Designing a minibinder against a Burkholderiales acetyltransferase

The site on this Burkholderiales acetyltransferase posed a problem of mixed chemistry. Its strands offered backbone groups for hydrogen bonding, while its side chains placed nonpolar patches beside acidic and basic ones, and a binder of 65 residues had to accommodate them all. Every structure and binding change described here was predicted by computation, not observed.

Target sequence: MLARHTLIDYDREMALVAVYKERAPARDGEFSEAEHMIGVSRYIANPDLTSCEFSLVVDDKFNGQGLGSRLMLSIMDVARHKGLSEIDGLALVNNASILKLIKNLGFQIQTCAEGPDFKLCRKTL

Starting binder sequence: MIKIKPFPNEEEFKEFVKENRKDFKKLLKGNYRIFLRSSAKGVDKELSLEEIVEFLSADFLKYIE

The two are predicted to dock like this:
């Protein structure tokens, strides 16, 4: 088992990074194109290779521009193409805006064993 | 303009995060976060850059459990 881990498996995970390019003055007085990381979605396949866990982070300044939905739809499409049938993650219970986003994407939101501070967000792919 | 870059290789992803660590730390402090279910405990703690990179990899679980 352990030796097998060193020989596989970039296919257990995928990360999608959103970058924003803007034109800005450089410190040396020239214009340059600045690139900023403004969001990430990612999954890690569980050992059963039928389900995966996801994470999502989005820059608050880009909140409300559909970036979270775009990142989530893209990572779900990748997971579906890899043959995964379920994706889940944990959201803080007091974060109404992230829970609204996830619910609008068709996730079921449930209580979870990890504790009262989190909601389990789960969707069939 | 916003572009989405795929990182199927974990090592390339970690290196990109390190090159952009200021932005990444800002993302982890923001309100728009959803966590890996297996790593939820301790995620609200302030993390070092190395822990932030590991949080988004499978190996991070050894640091938060």

The binder's first strand paired with the target's A15 to K21, a helix lay across the target's M37, and a second strand ran between the target's L56 and L90. Each trial altered the binder and was compared with the working design, the best found up to that point.

Trial 1 changed M to V at position 1, V to I at 17, L to Y at 27 and R to G at 37. M1 had made a backbone bond with target K21, and V17 had grazed target M37. L27 had rested on the target's M37 to G39 and V57 to D59, while R37 had formed a salt bridge with target D88. The variant was predicted to be a far weaker binder. It could not be placed reliably on the target. Crowding at position 27 or loss of the salt bridge were plausible causes, though neither was isolated.

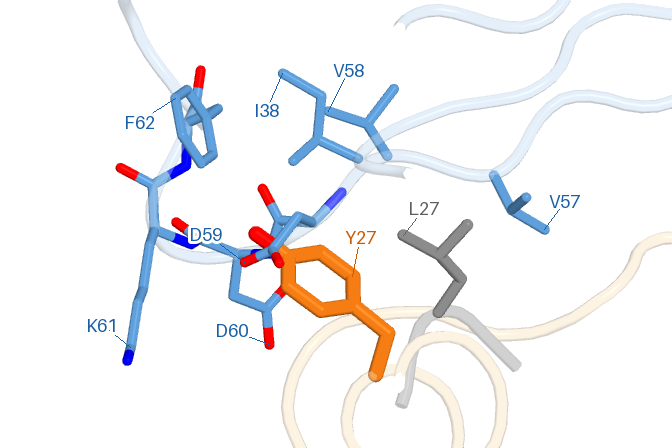
L to Y at position 27, overlaid on the earlier pose near target I38 and V57 to F62, with the old side chain gray, the new one orange and target residues blue. Here and below, any dashes link polar atoms that lie close in one sampled model; the text goes by what most predictions agree on, which may be fewer bonds.

Trial 2 changed M to F at position 1, I to M at 2, I to S at 4 and F to M at 35. Beyond the backbone bond from M1, the old residues had supplied packing: I2 against target I38 and F62, I4 against target L16, A18, R70 and L71, and F35 against target L92 and F118. With these substitutions, the binder was expected to bind far less avidly. No dependable arrangement emerged, perhaps because nonpolar contacts on both binder strands were disturbed at once.

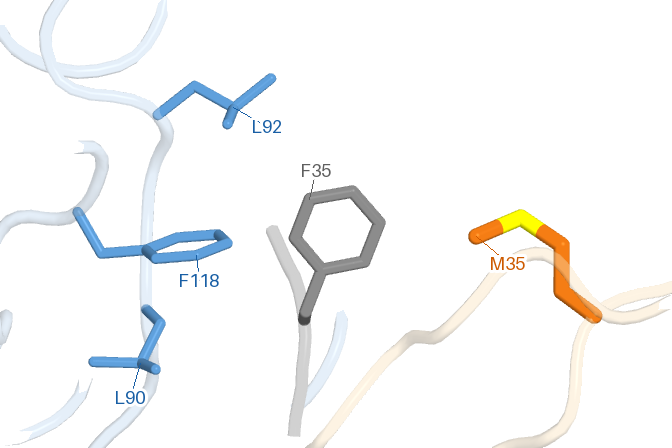
F to M at position 35, overlaid on the earlier pose beside target L90, L92 and F118.

Trial 3 changed N to A at position 31, a loop residue whose backbone had hydrogen-bonded to target D60 and N95. Taken on its own, the substitution appeared to favor binding in the model, and the variant became the working design. A31 kept those bonds, and the neighboring Y32 gained contact with target D60. Backbone bonds need no side-chain amide, so a smaller residue may have let the loop settle more comfortably.

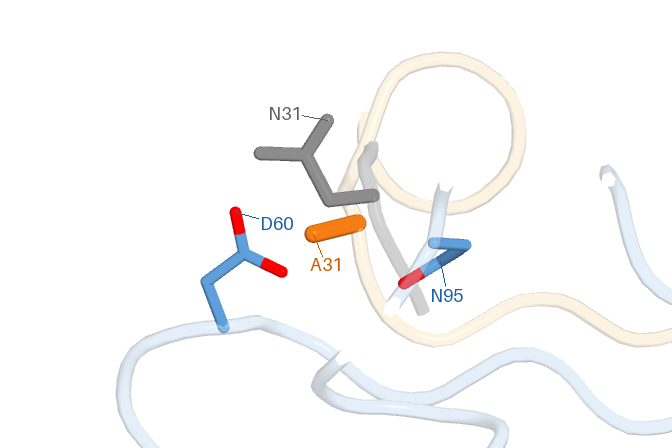
N to A at position 31, with target D60 and N95.

Trial 4 changed L to R at position 36, where leucine had lain against target I44, E53, F54 and S55. Following the substitution, the modelled complex was much less stable. Arginine still reached I44 and E53, but left F54 and S55 and brought its charge close to target R42. Lost packing and repulsion probably acted together.

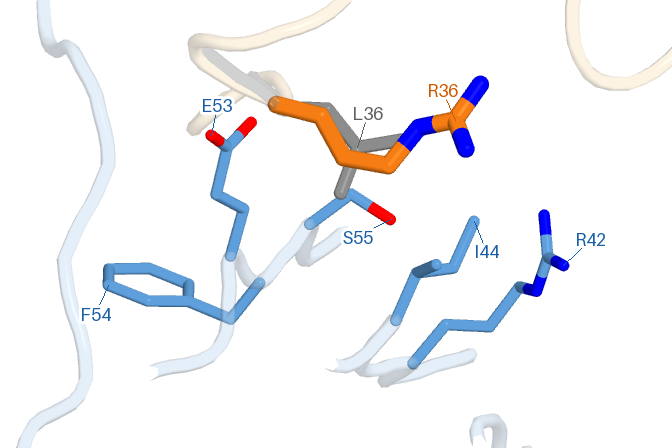
L to R at position 36, with target R42, I44 and E53 to S55.

Trial 5 changed Y to S at position 32. The tyrosine had shared backbone bonding with target V58 and contacted target V58, D60, N63, S97 and I98. In silico, the substitution lowered affinity. Serine kept the backbone pairing and added a hydrogen bond to D60, which apparently could not repay the loss of the ring's broad surface.

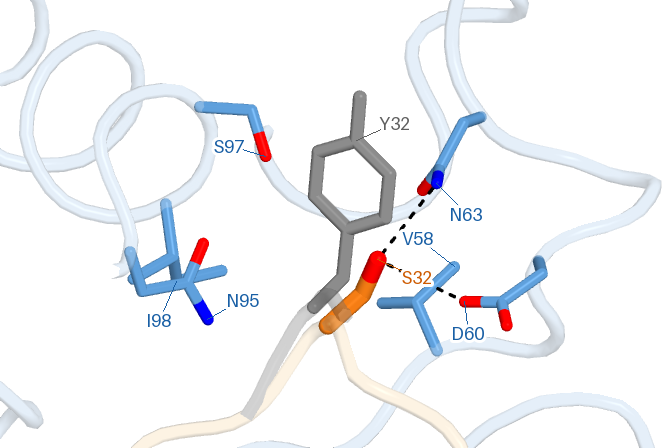
Y to S at position 32, with target V58, D60, N63, N95, S97 and I98.

Trial 6 changed F to V at positions 7, 16 and 24, and A to N at 40. Between them, the phenylalanines had covered target A15, V17, V19, M37 and V40, while A40 had touched target E114 and F118. This variant was a weaker binder by prediction. V7 retained its partners, but position 16 lost V19 and M37, position 24 lost V40, and position 40 lost F118. Thinner cover over the nonpolar surface was a likely cause, though no single substitution could be blamed.

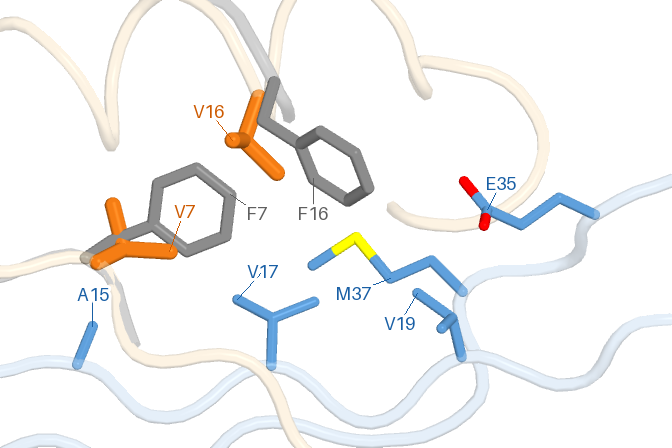
F to V at positions 7 and 16, with target A15, V17, V19, E35 and M37.

Trial 7 changed K to Q at position 5, P to H at 8, I to P at 52 and L to F at 56. K5 had touched target V19 and formed a salt bridge with target E35. P8 had contacted target M14, I52 target D117 and F118, and L56 target F118. With these substitutions, the model suggested, the binder might well bind less avidly. Q5 kept only its backbone pairing, P52 had no lasting contact, and F56 moved to target V57. The missing salt bridge may have mattered, as may a proline, which lacks a backbone NH, inside a helix.

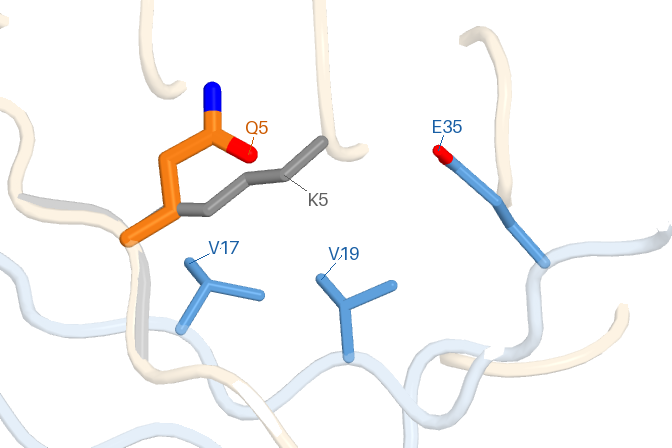
K to Q at position 5, with target V17, V19 and E35.

Trial 8 changed F to H at position 16, L to Y at 27, L to F at 28 and F to T at 60. F16 had covered target V17, V19 and M37, and L27 had sat between target M37 and V57. L28 and F60 had only brushed target V57 and R42, respectively. Taken together, the substitutions appeared to disfavor predicted binding strongly, and the binder's placement became uncertain. Tyrosine at 27 had also featured in trial 1, hinting at limited room there, but both times it came with other changes.

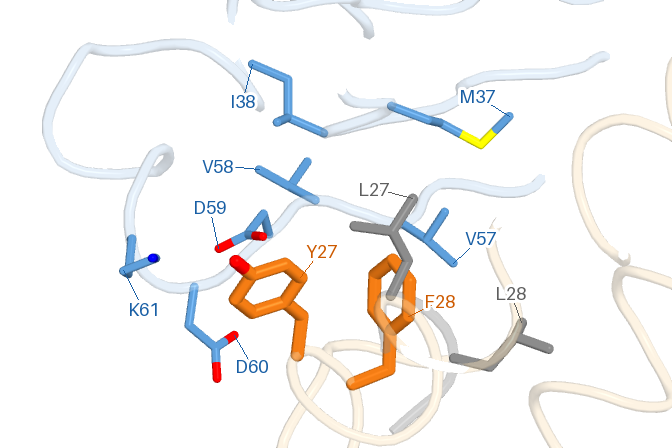
L to Y at position 27 and L to F at 28, overlaid on the earlier pose near target M37, I38 and V57 to K61.

Trial 9 changed N to Y at position 9, a loop residue with no consistent partner on the target. Following the substitution, the computed complex was about equally stable, and the working design was retained. The new ring met target Y10, while binder Y32 lost contact with target D60. A contact at this probably exposed edge seemed to add little.

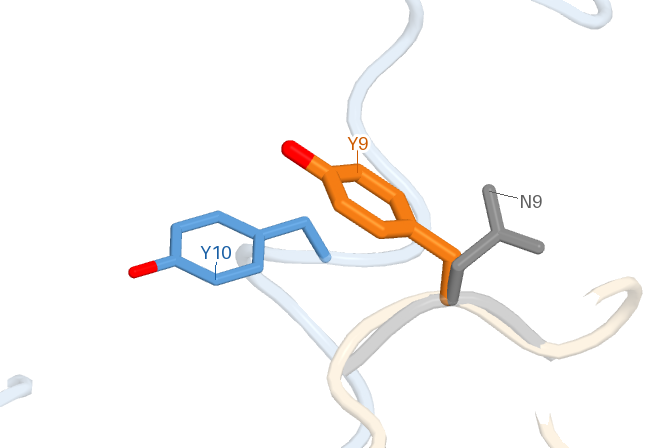
N to Y at position 9, with target Y10.

Trial 10 changed P to E at position 6, E to A at 10, V to L at 17 and I to V at 34. P6 had skimmed the target's M14 to L16, E10 had sat near the like charge of target E13, and V17 had grazed target M37. I34 had occupied a pocket formed by target F54, G89, L90, I98 and I102. In silico, the substitutions raised affinity, and all four passed into the working design. E6 now lay against target M14 and L16, A10 made a backbone bond to target D11, L17 rested on M37, and V34 kept the pocket contacts while adding packing on target L56. Relief of repulsion, removal of a strand proline and better packing could each have helped, but their shares were unknown.

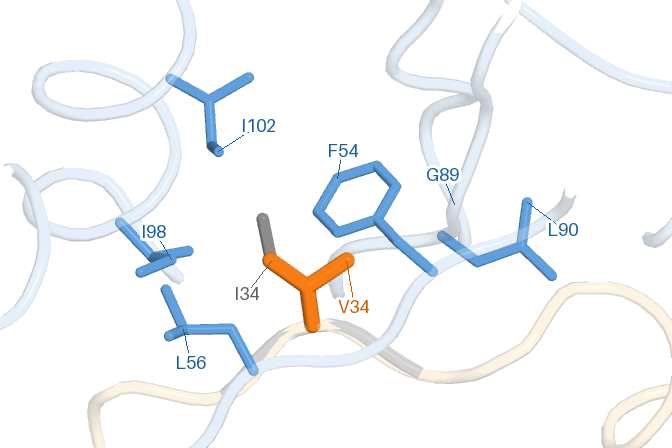
I to V at position 34, with target F54, L56, G89, L90, I98 and I102.

Trial 11 changed F to Y at positions 7 and 13, N to T at 9 and A to L at 31. F7 and F13 had shared target A15 and V17, with F13 also reaching target V40 and R42. N9 had touched target D11, and A31 had made its backbone bonds. The variant was computed to be a weaker binder. Y7 lost packing on A15 and T9 lost D11, whereas Y13 and L31 kept their partners. Hydroxyl groups may have suited this largely nonpolar patch poorly, though the trial did not isolate them.

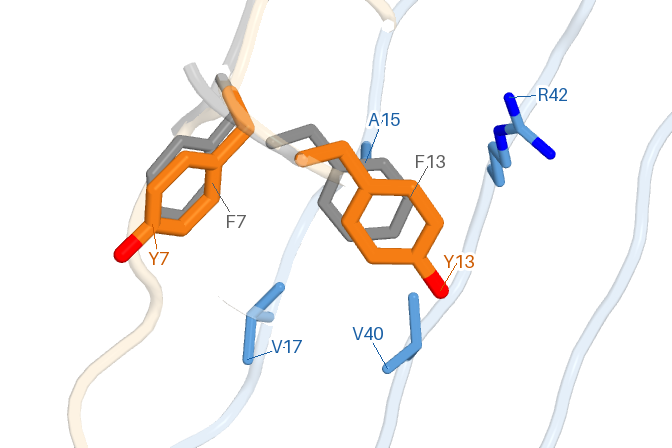
F to Y at positions 7 and 13, with target A15, V17, V40 and R42.

Trial 12 changed A to L at position 40, where alanine had touched target E114 and F118. With leucine there, the binder was expected to bind less avidly. L40 added contact with target L90, but binder K45, L49 and I52 lost interactions with target E114, N94 and D117, respectively. The extra bulk may have pushed these target loops away, a reading also compatible with asparagine in trial 6.

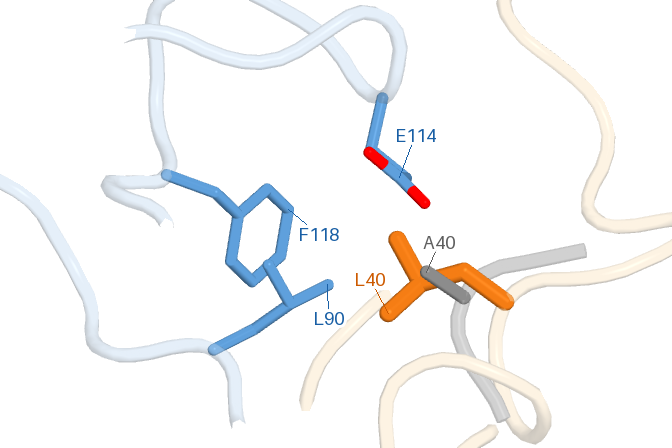
A to L at position 40, with target L90, E114 and F118.

Trial 13 changed S to D at position 38. Serine had hydrogen-bonded to target E53 through both backbone and side chain. Taken on its own, the substitution appeared to disfavor binding in the model. Only the backbone bond survived, probably because aspartate cannot ordinarily donate a hydrogen bond and sets one negative charge beside another.

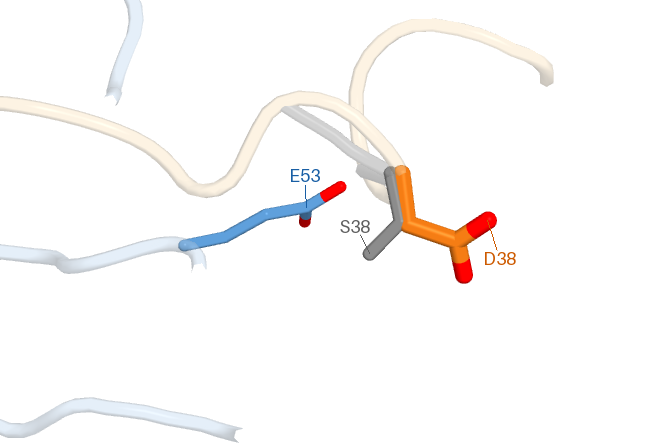
S to D at position 38, with target E53.

Trial 14 changed F to Y at position 16, D to S at 23, L to T at 36 and L to K at 49. F16 had touched target V17 and M37, D23 target H36 and M37, L36 target I44 and E53 to S55, and L49 target N94 and D117. Following these substitutions, the predicted complex was far less stable. Y16 gained a hydrogen bond to target E35, but S23 lost H36, T36 kept only E53, and K49 found no regular partner. Lost leucine packing at 36 echoed trial 4, although it could not be singled out here.

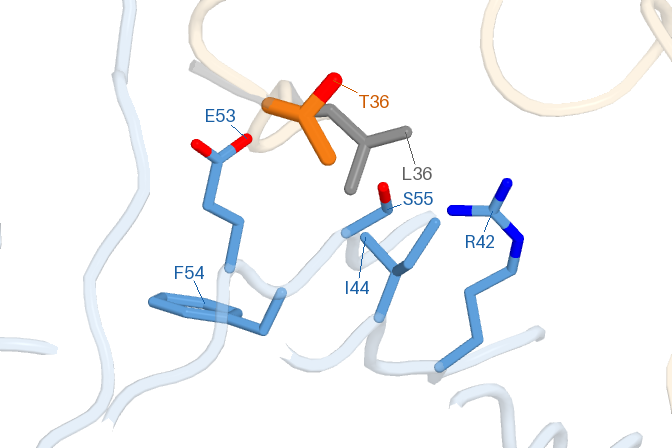
L to T at position 36, with target R42, I44 and E53 to S55.

Trial 15 changed I to R at position 4, where isoleucine had nestled against target L16, A18 and R70. In silico, the substitution lowered affinity sharply. Arginine kept L16 and hydrogen-bonded to target S74, but gave up A18 and R70. This recess probably suited a compact nonpolar group better than a polar one, consistent with serine in trial 2.

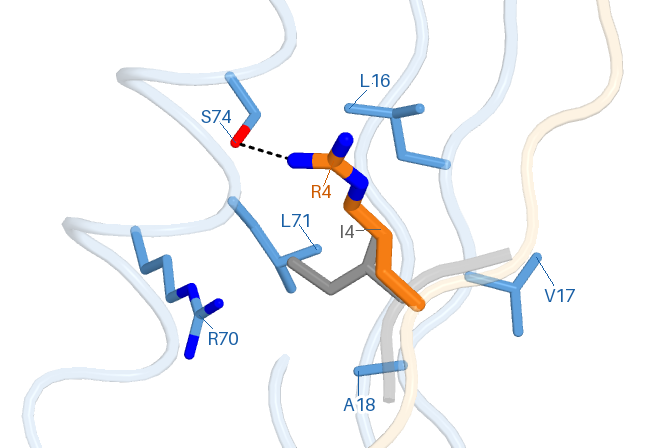
I to R at position 4, with target L16 to A18, R70, L71 and S74.

Trial 16 changed D to I at position 23. Aspartate had contacted target H36 and M37 and hydrogen-bonded to the M37 backbone. The isoleucine variant was predicted to be a weaker binder. It retained only packing on M37, and binder K5 lost its salt bridge with target E35. A nonpolar side chain could not replace the hydrogen bond, which likely contributed to the decline.

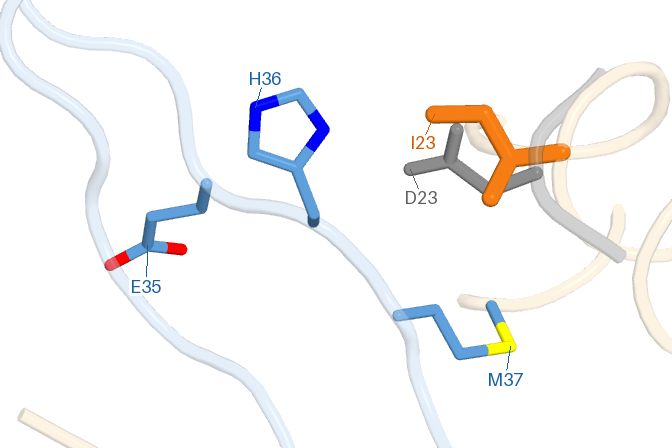
D to I at position 23, with target E35, H36 and M37.

Trial 17 changed F to R at position 24, whose ring had lain on target M37. With arginine there, the binder was expected to bind much less avidly. R24 scarcely reached M37, and a salt bridge gained between binder K26 and target D59 did not compensate. The ring had probably both covered the methionine and supported the binder's own fold.

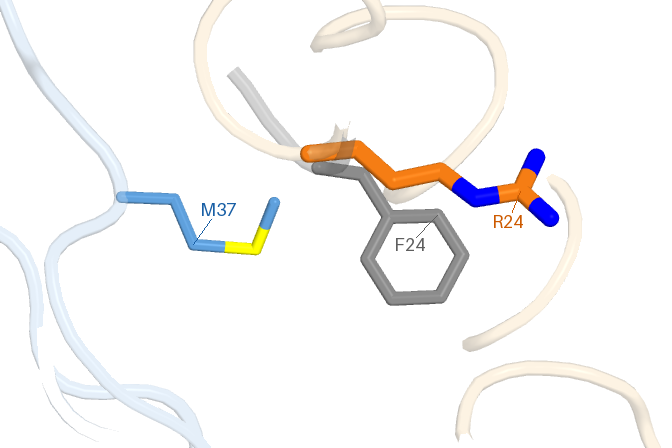
F to R at position 24, with target M37.

The best design overall was the one from trial 10, carrying E6, A10, L17, A31 and V34. Its interface was modelled with confidence, and it was predicted to bind far better than the starting design.

Final binder sequence: MIKIKEFPNAEEFKEFLKENRKDFKKLLKGAYRVFLRSSAKGVDKELSLEEIVEFLSADFLKYIE

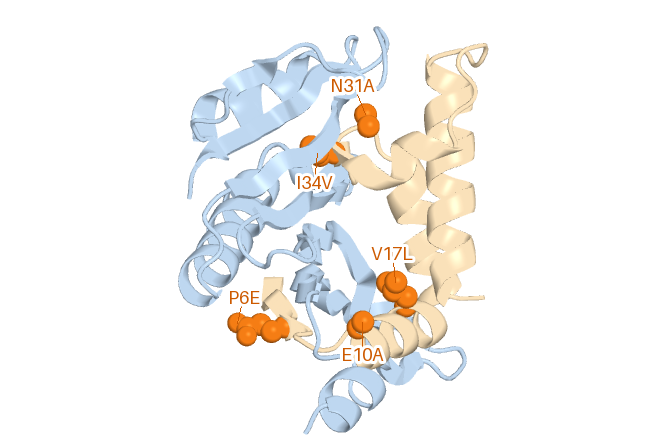
The whole final complex, with the target pale blue, the binder pale orange and side chains that differ from the start as orange spheres.

The predictions favored a binder that kept its backbone pairing with the target's strands and backed it with fitted nonpolar side chains. Single substitutions gave the clearest support for isoleucine at binder position 4 against target L16 and A18, phenylalanine at 24 on target M37, tyrosine at 32 over target I98, and leucine at 36 beside target I44 and F54. Combined substitutions suggested, less firmly, keeping phenylalanines at 7, 13 and 16, leucine at 27 and a small branched residue in the pocket at 34.

Alanine was favored at binder positions 31 and 40. Polar groups were favored where they had a definite partner, as with aspartate at 23 for the target's M37 backbone and serine at 38 for target E53, and possibly K5 and R37 for the target's E35 and D88. The changes to avoid, according to the predictions, were arginine in the nonpolar sites, an acid facing target E53, added bulk at 40, and the trade of a broad packing surface for a lone hydrogen bond.